# Recognising a mixed surface on WhiA

The target is the DNA-binding protein WhiA from a Clostridiales bacterium. The site mixes nonpolar side chains, charged groups and loop backbone, so a binder must cover hydrocarbon without stranding polar groups that give up their water. All structures and binding effects described here are inferred by computation, and none has been measured.

Target sequence: MAAMGIMEARLEKELNNKVNRRCNCDDANTSKVVEAAQEQLGVIRRLRELGMLDSLPDKLRQAALAREENPSASLSELAAMMEPPITKPAMNNRMKKLTELAKEAIQ

Starting binder, a miniprotein of 85 residues: PIRELRELIEELMHEDDMRYVFRRLKQIIEDYGEEVPEEIRRKLRIVIAYVQEFLEDEDEEGEEEKIEKIREKMREFIEKLKELQ

In silico complex, binder last:
Amino acid sequence: MAAMGIMEARLEKELNNKVNRRCNCDDANTSKVVEAAQEQLGVIRRLRELGMLDSLPDKLRQAALAREENPSASLSELAAMMEPPITKPAMNNRMKKLTELAKEAIQ
Amino acid sequence: PIRELRELIEELMHEDDMRYVFRRLKQIIEDYGEEVPEEIRRKLRIVIAYVQEFLEDEDEEGEEEKIEKIREKMREFIEKLKELQ
Repeated sequence: MAAMGIMEARLEKELNNKVNRRCNCDDANTSKVVEAAQEQLGVIRRLRELGMLDSLPDKLRQAALAREENPSASLSELAAMMEPPITKPAMNNRMKKLTELAKEAIQ
Repeated sequence: PIRELRELIEELMHEDDMRYVFRRLKQIIEDYGEEVPEEIRRKLRIVIAYVQEFLEDEDEEGEEEKIEKIREKMREFIEKLKELQ
């Protein structure tokens, strides 16, 4: 969805302007979500560069494509996009498997 | 090692017990993963991911077709190994 105006300015730019903006405490959960999404996008990009993405089994490939198409979505939102929809822990498990595949392929 | 790897995968093509196939594939990549080109190691990991997805699938419908999909991926892997021999 495009309700991302606040975070869209670059997921990692919540520091807008510097932050120094006020204290950093109001961003802690948002920053962790942004960092997780960025890590997942990096994993997916690596799998694509290795030619592995199109060869993945369907459920993993769908999860990877959903993250790639929705870089700002939460895991809950991605889980709801699956067909059939899955739970957030199940989506997290799919993302962990993608990460392990990318790590093993680099090693 | 390519010929040995190919023969091991060919033996698994006849197995119907996908838990056994998964355990054997994990053992095979541990034993041979460092001895084969990185591309081959990656392709073997993809086969393992297909077997894992089958084992985690709670939907029992279409089991025969899902196993045939796994065998198709193993066959593709075997053909790749033959190209390298």

The starting binder, which serves as the first lead, meets the target mainly through its third helix. Each design makes two changes to the current lead and is compared with it.

## 1. Positions 41 and 53

Bearing glutamate in place of Arg41 and aspartate in place of Glu53, the binder is predicted to bind less strongly. In the lead, Arg41 only grazes target Gln107, while Glu53 rests on target Pro57 and Lys59 and hydrogen-bonds to the backbone of Asp58 and Lys59. The shorter aspartate may fall short, but the variant's placement is uncertain.

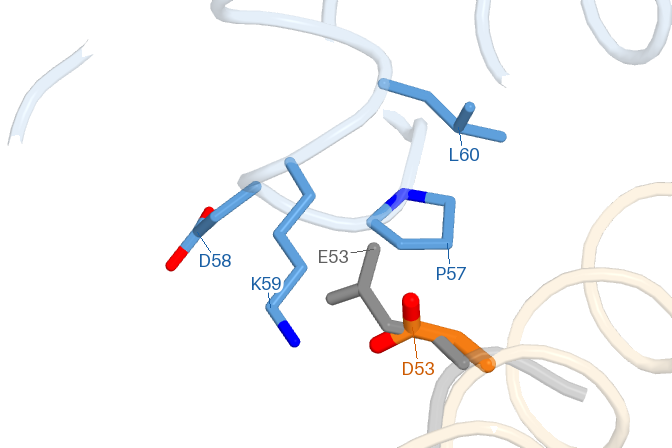
Aspartate replaces Glu53 near target Pro57, Asp58, Lys59 and Leu60, with the old side chain gray, the new orange and target residues blue. Dashes in these pictures mark polar contacts in a single prediction; the text goes by what most predictions agree on, which may be fewer bonds.

## 2. Positions 53 and 56

Once tryptophan stands in place of Glu53 and glutamine in place of Glu56, the predicted interaction is severely undermined. No reliable pose emerges. An indole cannot accept hydrogen bonds as Glu53 does, and neutral glutamine cannot reproduce Glu56's salt bridge to target Lys97; either loss could matter.

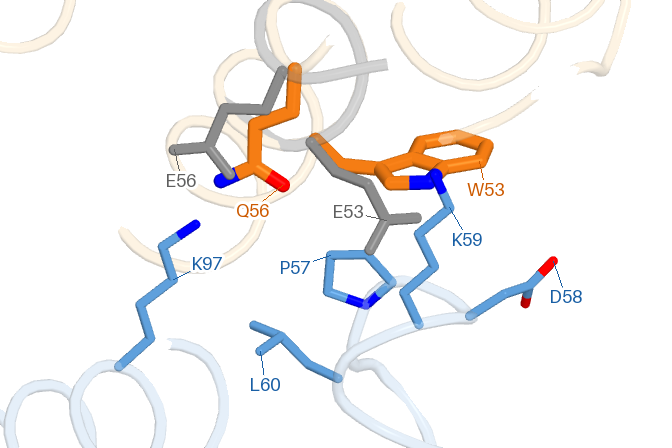
Trp53 and Gln56, laid onto the earlier pose, with target Pro57 to Leu60 and Lys97.

## 3. Positions 46 and 57

Valine in place of Ile46, with phenylalanine in place of Asp57, is computed to reduce affinity. The smaller valine keeps target Ser55 but loses Met52, and phenylalanine lies against target Lys59 where aspartate formed a salt bridge. Binder Glu60 takes over that pairing and Arg41 bonds to the backbone of target Gln107, apparently without making up the loss.

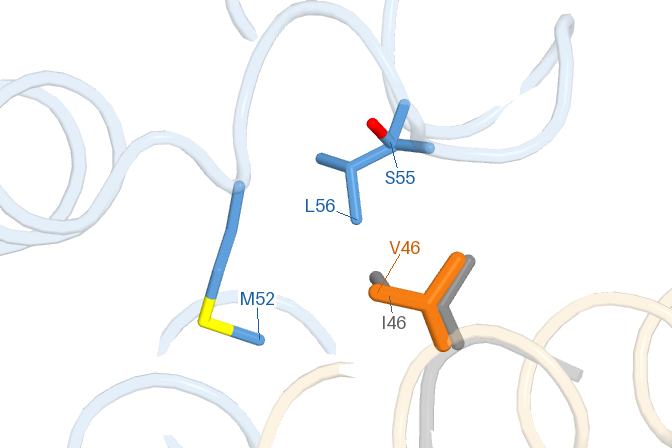
Valine replaces Ile46 near target Met52, Ser55 and Leu56.

## 4. Positions 34 and 52

With arginine in place of both Glu34 and Gln52, the binder is predicted to bind far more strongly, and this design becomes the current lead. Position 34 makes no lasting contact before or after. Arg52 still lies against target Lys97, despite their like charges, and adds a salt bridge to target Glu100. Binder Glu53 leaves Asp58 and Lys59 for target Leu60 and a salt bridge with Lys97. This network of alternating charges plausibly explains the gain, though neither change is isolated.

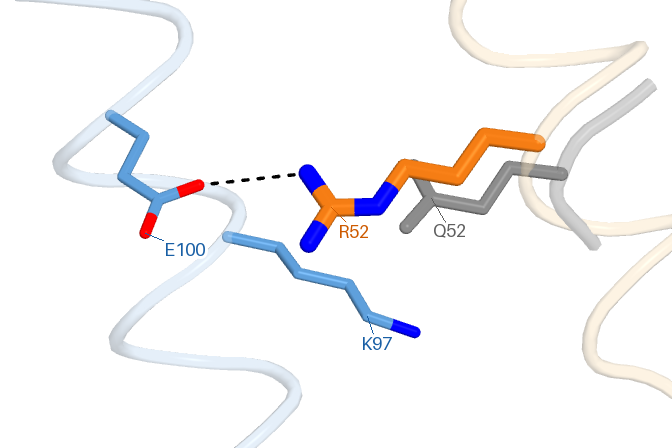
Arginine replaces Gln52 near target Lys97 and Glu100.

## 5. Positions 42 and 50

Once aspartate is put in place of Arg42 and phenylalanine in place of Tyr50, the modelled interaction is greatly weakened. The variant has no dependable pose. Aspartate offers a short, charged side chain where Arg42 lay across target Leu50, Met52 and Ala105. Phenylalanine lacks the hydroxyl with which Tyr50 can bond to the backbone of target Ser55 and Leu56. Both are plausible costs.

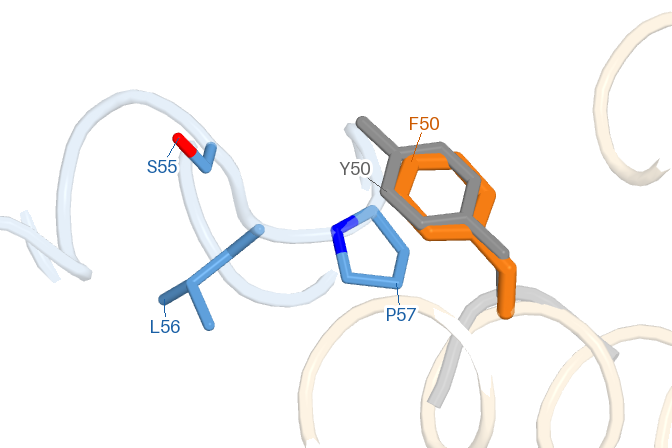
Phenylalanine replaces Tyr50 near target Ser55, Leu56 and Pro57.

## 6. Positions 41 and 49

Lysine in place of Arg41, with valine in place of Ala49, is predicted to lower affinity. Lysine preserves the hydrogen bond to the backbone of target Gln107, and valine keeps target Pro57 while also reaching Leu101. These contacts do not explain the decline.

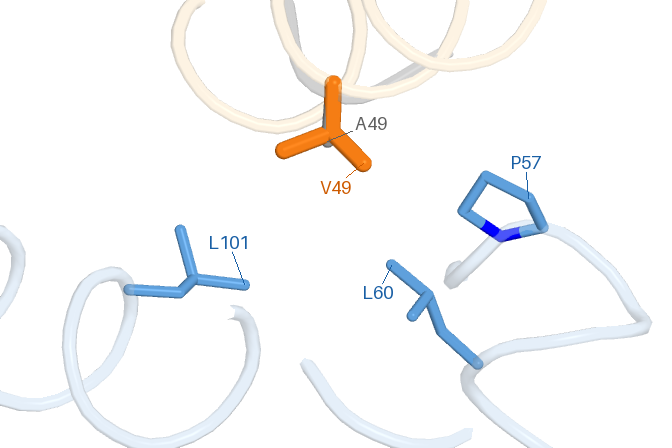
Valine replaces Ala49 near target Pro57, Leu60 and Leu101.

## 7. Positions 41 and 42

Bearing isoleucine in place of Arg41 and glutamine in place of Arg42, the binder is expected to bind less strongly. Isoleucine forfeits the hydrogen bond to target Gln107, and glutamine retains target Met52 and Ala105 but not Leu50. Binder Asp57 also loses its salt bridge to target Lys59, so the cost may be shared across the interface.

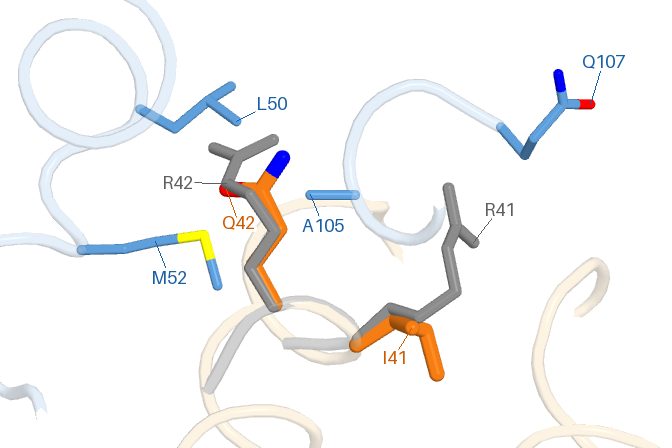
Ile41 and Gln42 with target Leu50, Met52, Ala105 and Gln107.

## 8. Positions 41 and 50

Once histidine stands in place of Arg41 and arginine in place of Tyr50, the predicted interaction is badly undermined. The binder cannot be placed with confidence. Histidine may not reach target Gln107, and a flexible, charged arginine is probably a poor substitute for a ring against target Leu56 and Pro57.

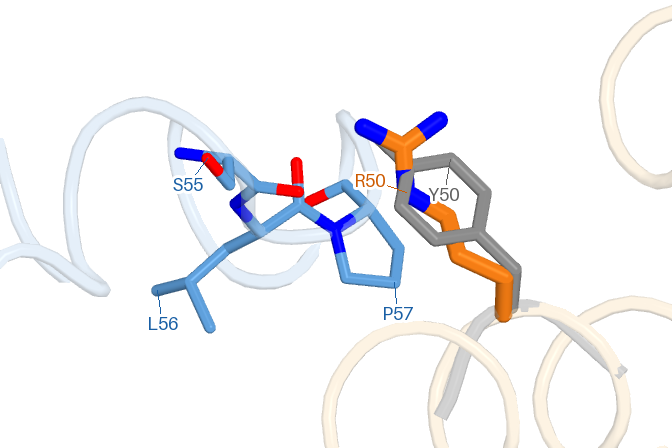
Arg50, laid onto the earlier pose, with target Ser55, Leu56 and Pro57.

## 9. Positions 42 and 53

Glutamine in place of Arg42, with valine in place of Glu53, is computed to reduce affinity sharply. The pose is unresolved. Gln42 brings a milder decline in design 7, with a different partner, which casts suspicion on valine: it cannot keep Glu53's salt bridge to target Lys97, and its branching is less suited to a helix.

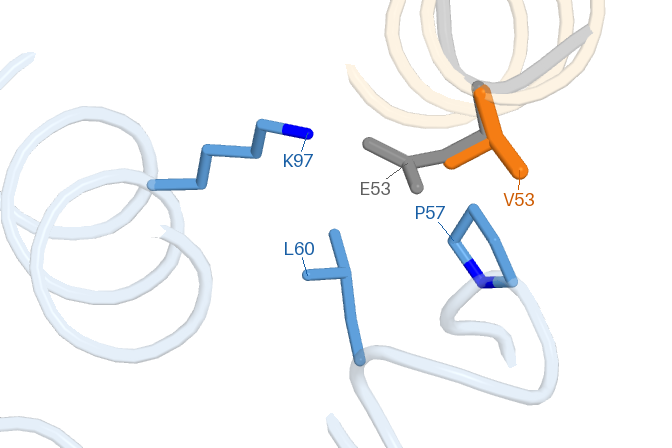
Val53, laid onto the earlier pose, with target Pro57, Leu60 and Lys97.

## 10. Positions 42 and 57

Bearing isoleucine in place of Arg42 and glutamate in place of Asp57, the binder is predicted to bind more strongly, and it becomes the current lead. Ile42 keeps target Met52 and exchanges Leu50 and Ala105 for Ala102, a nonpolar setting that should suit a hydrocarbon side chain. Glu57 maintains the salt bridge to target Lys59.

The pose also shifts. Binder Arg34 meets target Ile106, binder Glu38 pairs with target Arg46, and binder Glu39 reaches target Met52, while binder Arg45 lets go of target Glu104. The gain may belong to this whole rearrangement.

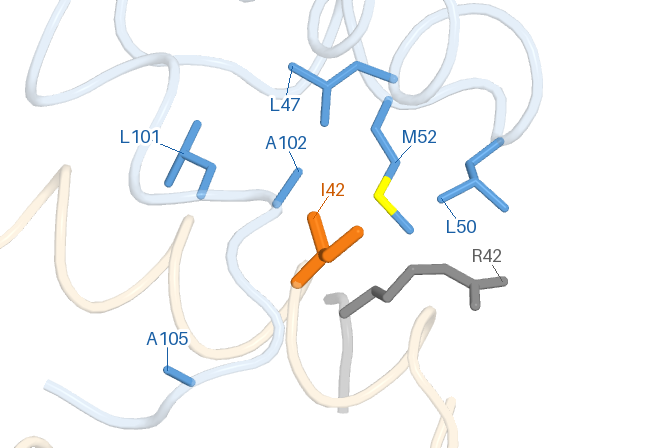
Isoleucine replaces Arg42 near target Leu47, Leu50, Met52, Leu101, Ala102 and Ala105.

## 11. Positions 29 and 50

Once leucine is put in place of Ile29 and histidine in place of Tyr50, the predicted interaction is essentially preserved, and the lead stays. Leucine makes fuller contact with target Ile106. Histidine keeps target Pro57 and the backbone bond to Ser55, but loses Leu56. Elsewhere, the salt bridge from binder Arg52 to target Glu100 lapses, while binder Glu39 and Glu53 gain contact with target Leu50 and Lys59, respectively.

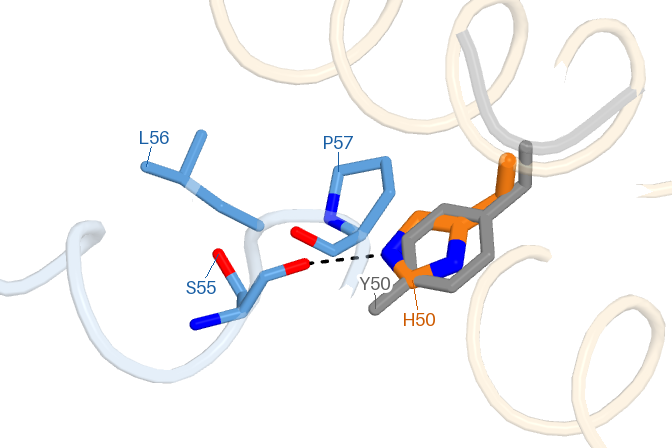
Histidine replaces Tyr50 near target Ser55, Leu56 and Pro57.

## 12. Positions 50 and 69

Histidine in place of Tyr50, with alanine in place of Lys69, is predicted to be roughly neutral for affinity, and is not carried forward. Position 69, in the fourth helix, has no stable target contact in either form. Histidine again holds target Ser55 and Pro57, suggesting that a ring able to donate a hydrogen bond is sufficient here.

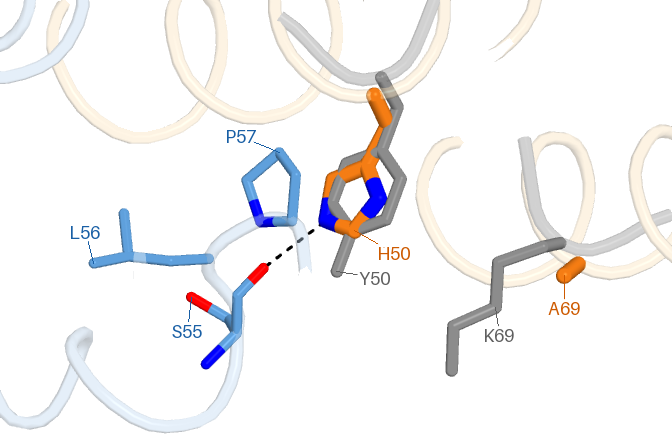
The design with His50 and Ala69, shown at target Ser55, Leu56 and Pro57.

## 13. Positions 45 and 50

With tyrosine in place of Arg45 and proline in place of Tyr50, the binder is expected to bind far less strongly. No trustworthy pose is found. In the lead, Arg45 hydrogen-bonds to the backbone of target Leu101, Lys103 and Ala105, an array that one hydroxyl could hardly serve. Proline removes the aromatic donor and probably distorts the binder's helix.

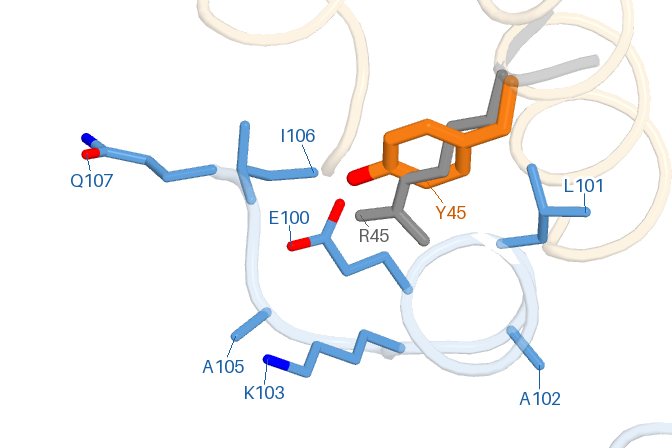
Tyr45, laid onto the earlier pose, with target Glu100 to Lys103 and Ala105 to Gln107.

## 14. Positions 39 and 52

Once glutamine stands in place of both Glu39 and Arg52, the modelled interaction is about the same, and the lead is retained. Gln39 contacts target Leu50 instead of Met52. Gln52 merely brushes target Lys97 and lacks the salt bridge to Glu100, while binder Arg45 regains one with target Glu104. Arg52 thus seems dispensable in this setting, perhaps through compensation.

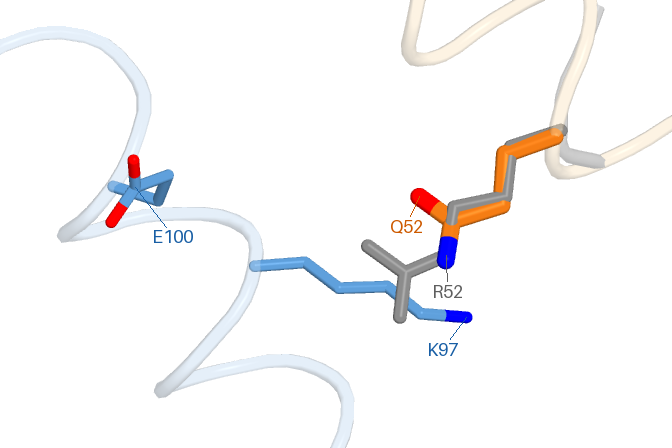
Glutamine replaces Arg52 near target Lys97 and Glu100.

## 15. Positions 38 and 53

Leucine in place of Glu38, with aspartate in place of Glu53, is computed to cut affinity greatly. Leucine gives up the salt bridge to target Arg46 and scarcely reaches Ala105, and binder Arg34 and Glu39 lose their contacts. Asp53 rests on target Pro57, which Glu53 only skims in this lead. The lost ion pair is a likely cause, although both designs containing Asp53 fare worse.

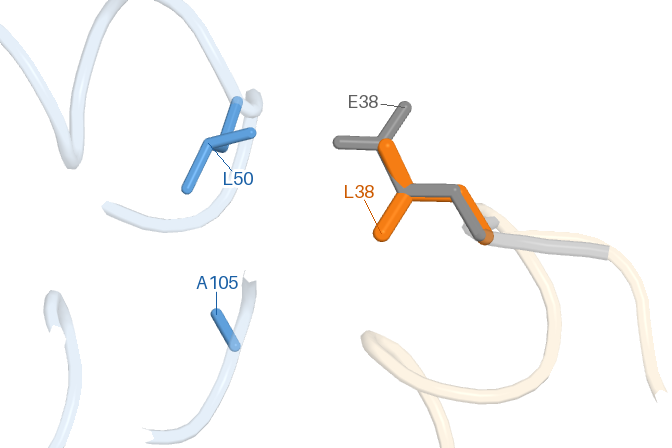
Leucine replaces Glu38 near target Leu50 and Ala105, with the old binder laid onto the new pose.

## 16. Positions 50 and 56

Bearing isoleucine in place of Tyr50 and aspartate in place of Glu56, the binder is predicted to bind much less strongly. Its position on the target is uncertain. Isoleucine offers neither a ring nor a side-chain donor to the backbone of target Ser55 and Leu56, and aspartate may be too short to pair with target Lys97.

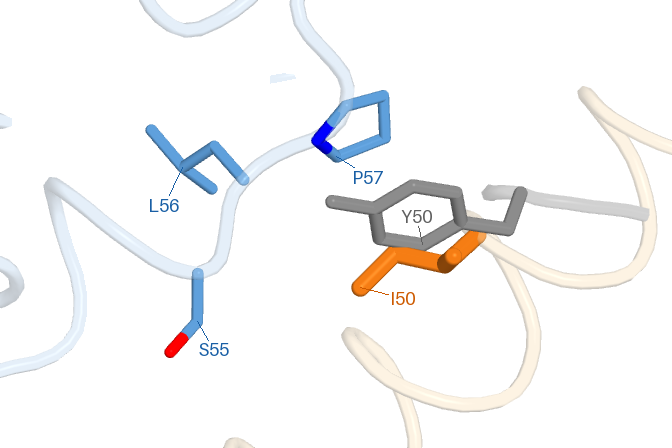
Isoleucine replaces Tyr50 near target Ser55, Leu56 and Pro57.

## 17. Positions 29 and 42

Once leucine is put in place of Ile29 and arginine in place of Ile42, the predicted interaction is heavily undermined. Leu29 makes no lasting contact. Arg42 touches target Leu50 and Met52 and bonds to the Leu50 backbone, but the pose shifts: binder Arg34, Glu38 and Glu39 lose their partners, and binder Arg45 returns to target Glu104. Since Leu29 is tolerated in design 11, this reversal suggests that Ile42 sustains the lead's pose.

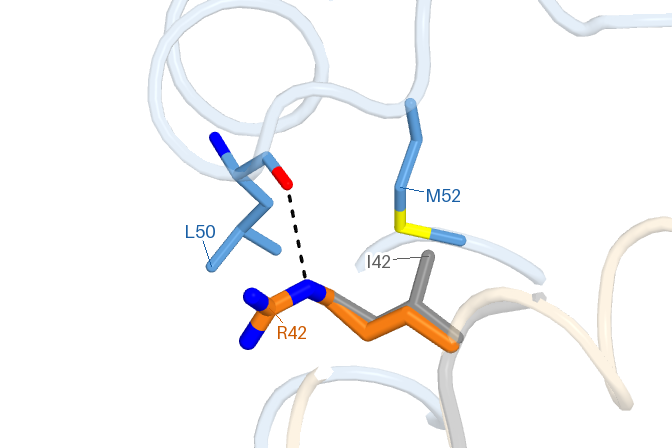
Arginine replaces Ile42 near target Leu50 and Met52, with the old binder laid onto the new pose.

## 18. Positions 34 and 57

Serine in place of Arg34, with tryptophan in place of Glu57, is predicted to reduce affinity markedly. Neither newcomer holds the target, so the contact with target Ile106 and the salt bridge to Lys59 both vanish. Binder Ile46 also loses target Leu101, and binder Arg52 loses target Glu100. Releasing both edges may loosen the centre.

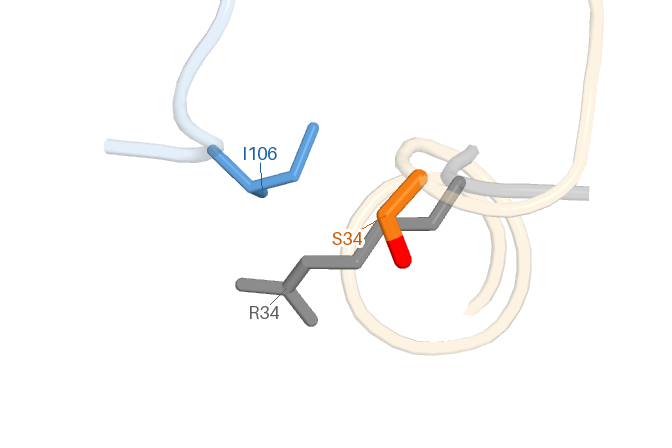
Serine replaces Arg34 near target Ile106.

## What this target asks of a binder

Design 10 is the best overall, with a confidently modelled interface and far stronger predicted binding than the start. It carries Arg34, Ile42, Arg52 and Glu57.

Final sequence: PIRELRELIEELMHEDDMRYVFRRLKQIIEDYGREVPEEIRIKLRIVIAYVREFLEEEDEEGEEEKIEKIREKMREFIEKLKELQ

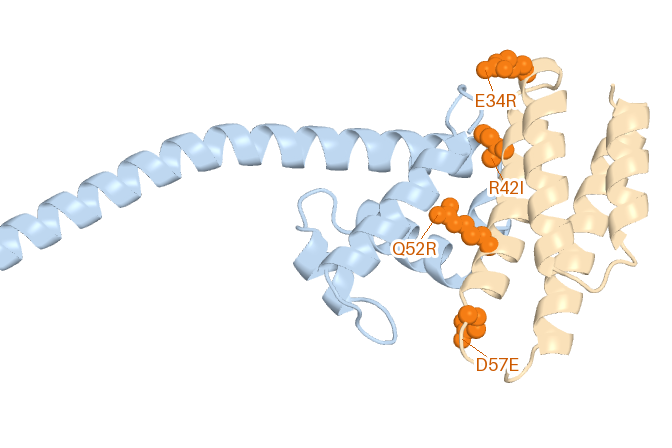
The final complex, with the target pale blue, the binder pale orange and side chains that differ from the start as orange spheres.

The predictions favor a nonpolar centre, with binder Ile42 and Ile46 on target Met52 and its neighbours, and a small Ala49 against target Pro57. They favor a hydrogen-bonding ring, tyrosine or histidine, at binder position 50, and Arg45 to engage the backbone from target Leu101 to Ala105.

Around this centre, they favor binder glutamates at 38, 56 and 57, facing target Arg46, Lys97 and Lys59, and Arg34 against target Ile106. Binder Arg52 pairs with target Glu100 but appears replaceable, whereas every design that alters Glu53 fares worse.

Because changes come in pairs, individual attributions remain tentative. The predictions nevertheless argue against polar or charged residues at binder position 42, against losing the ring or its donor at 50, and against shortening the glutamates that flank the centre or exchanging them for hydrophobic groups.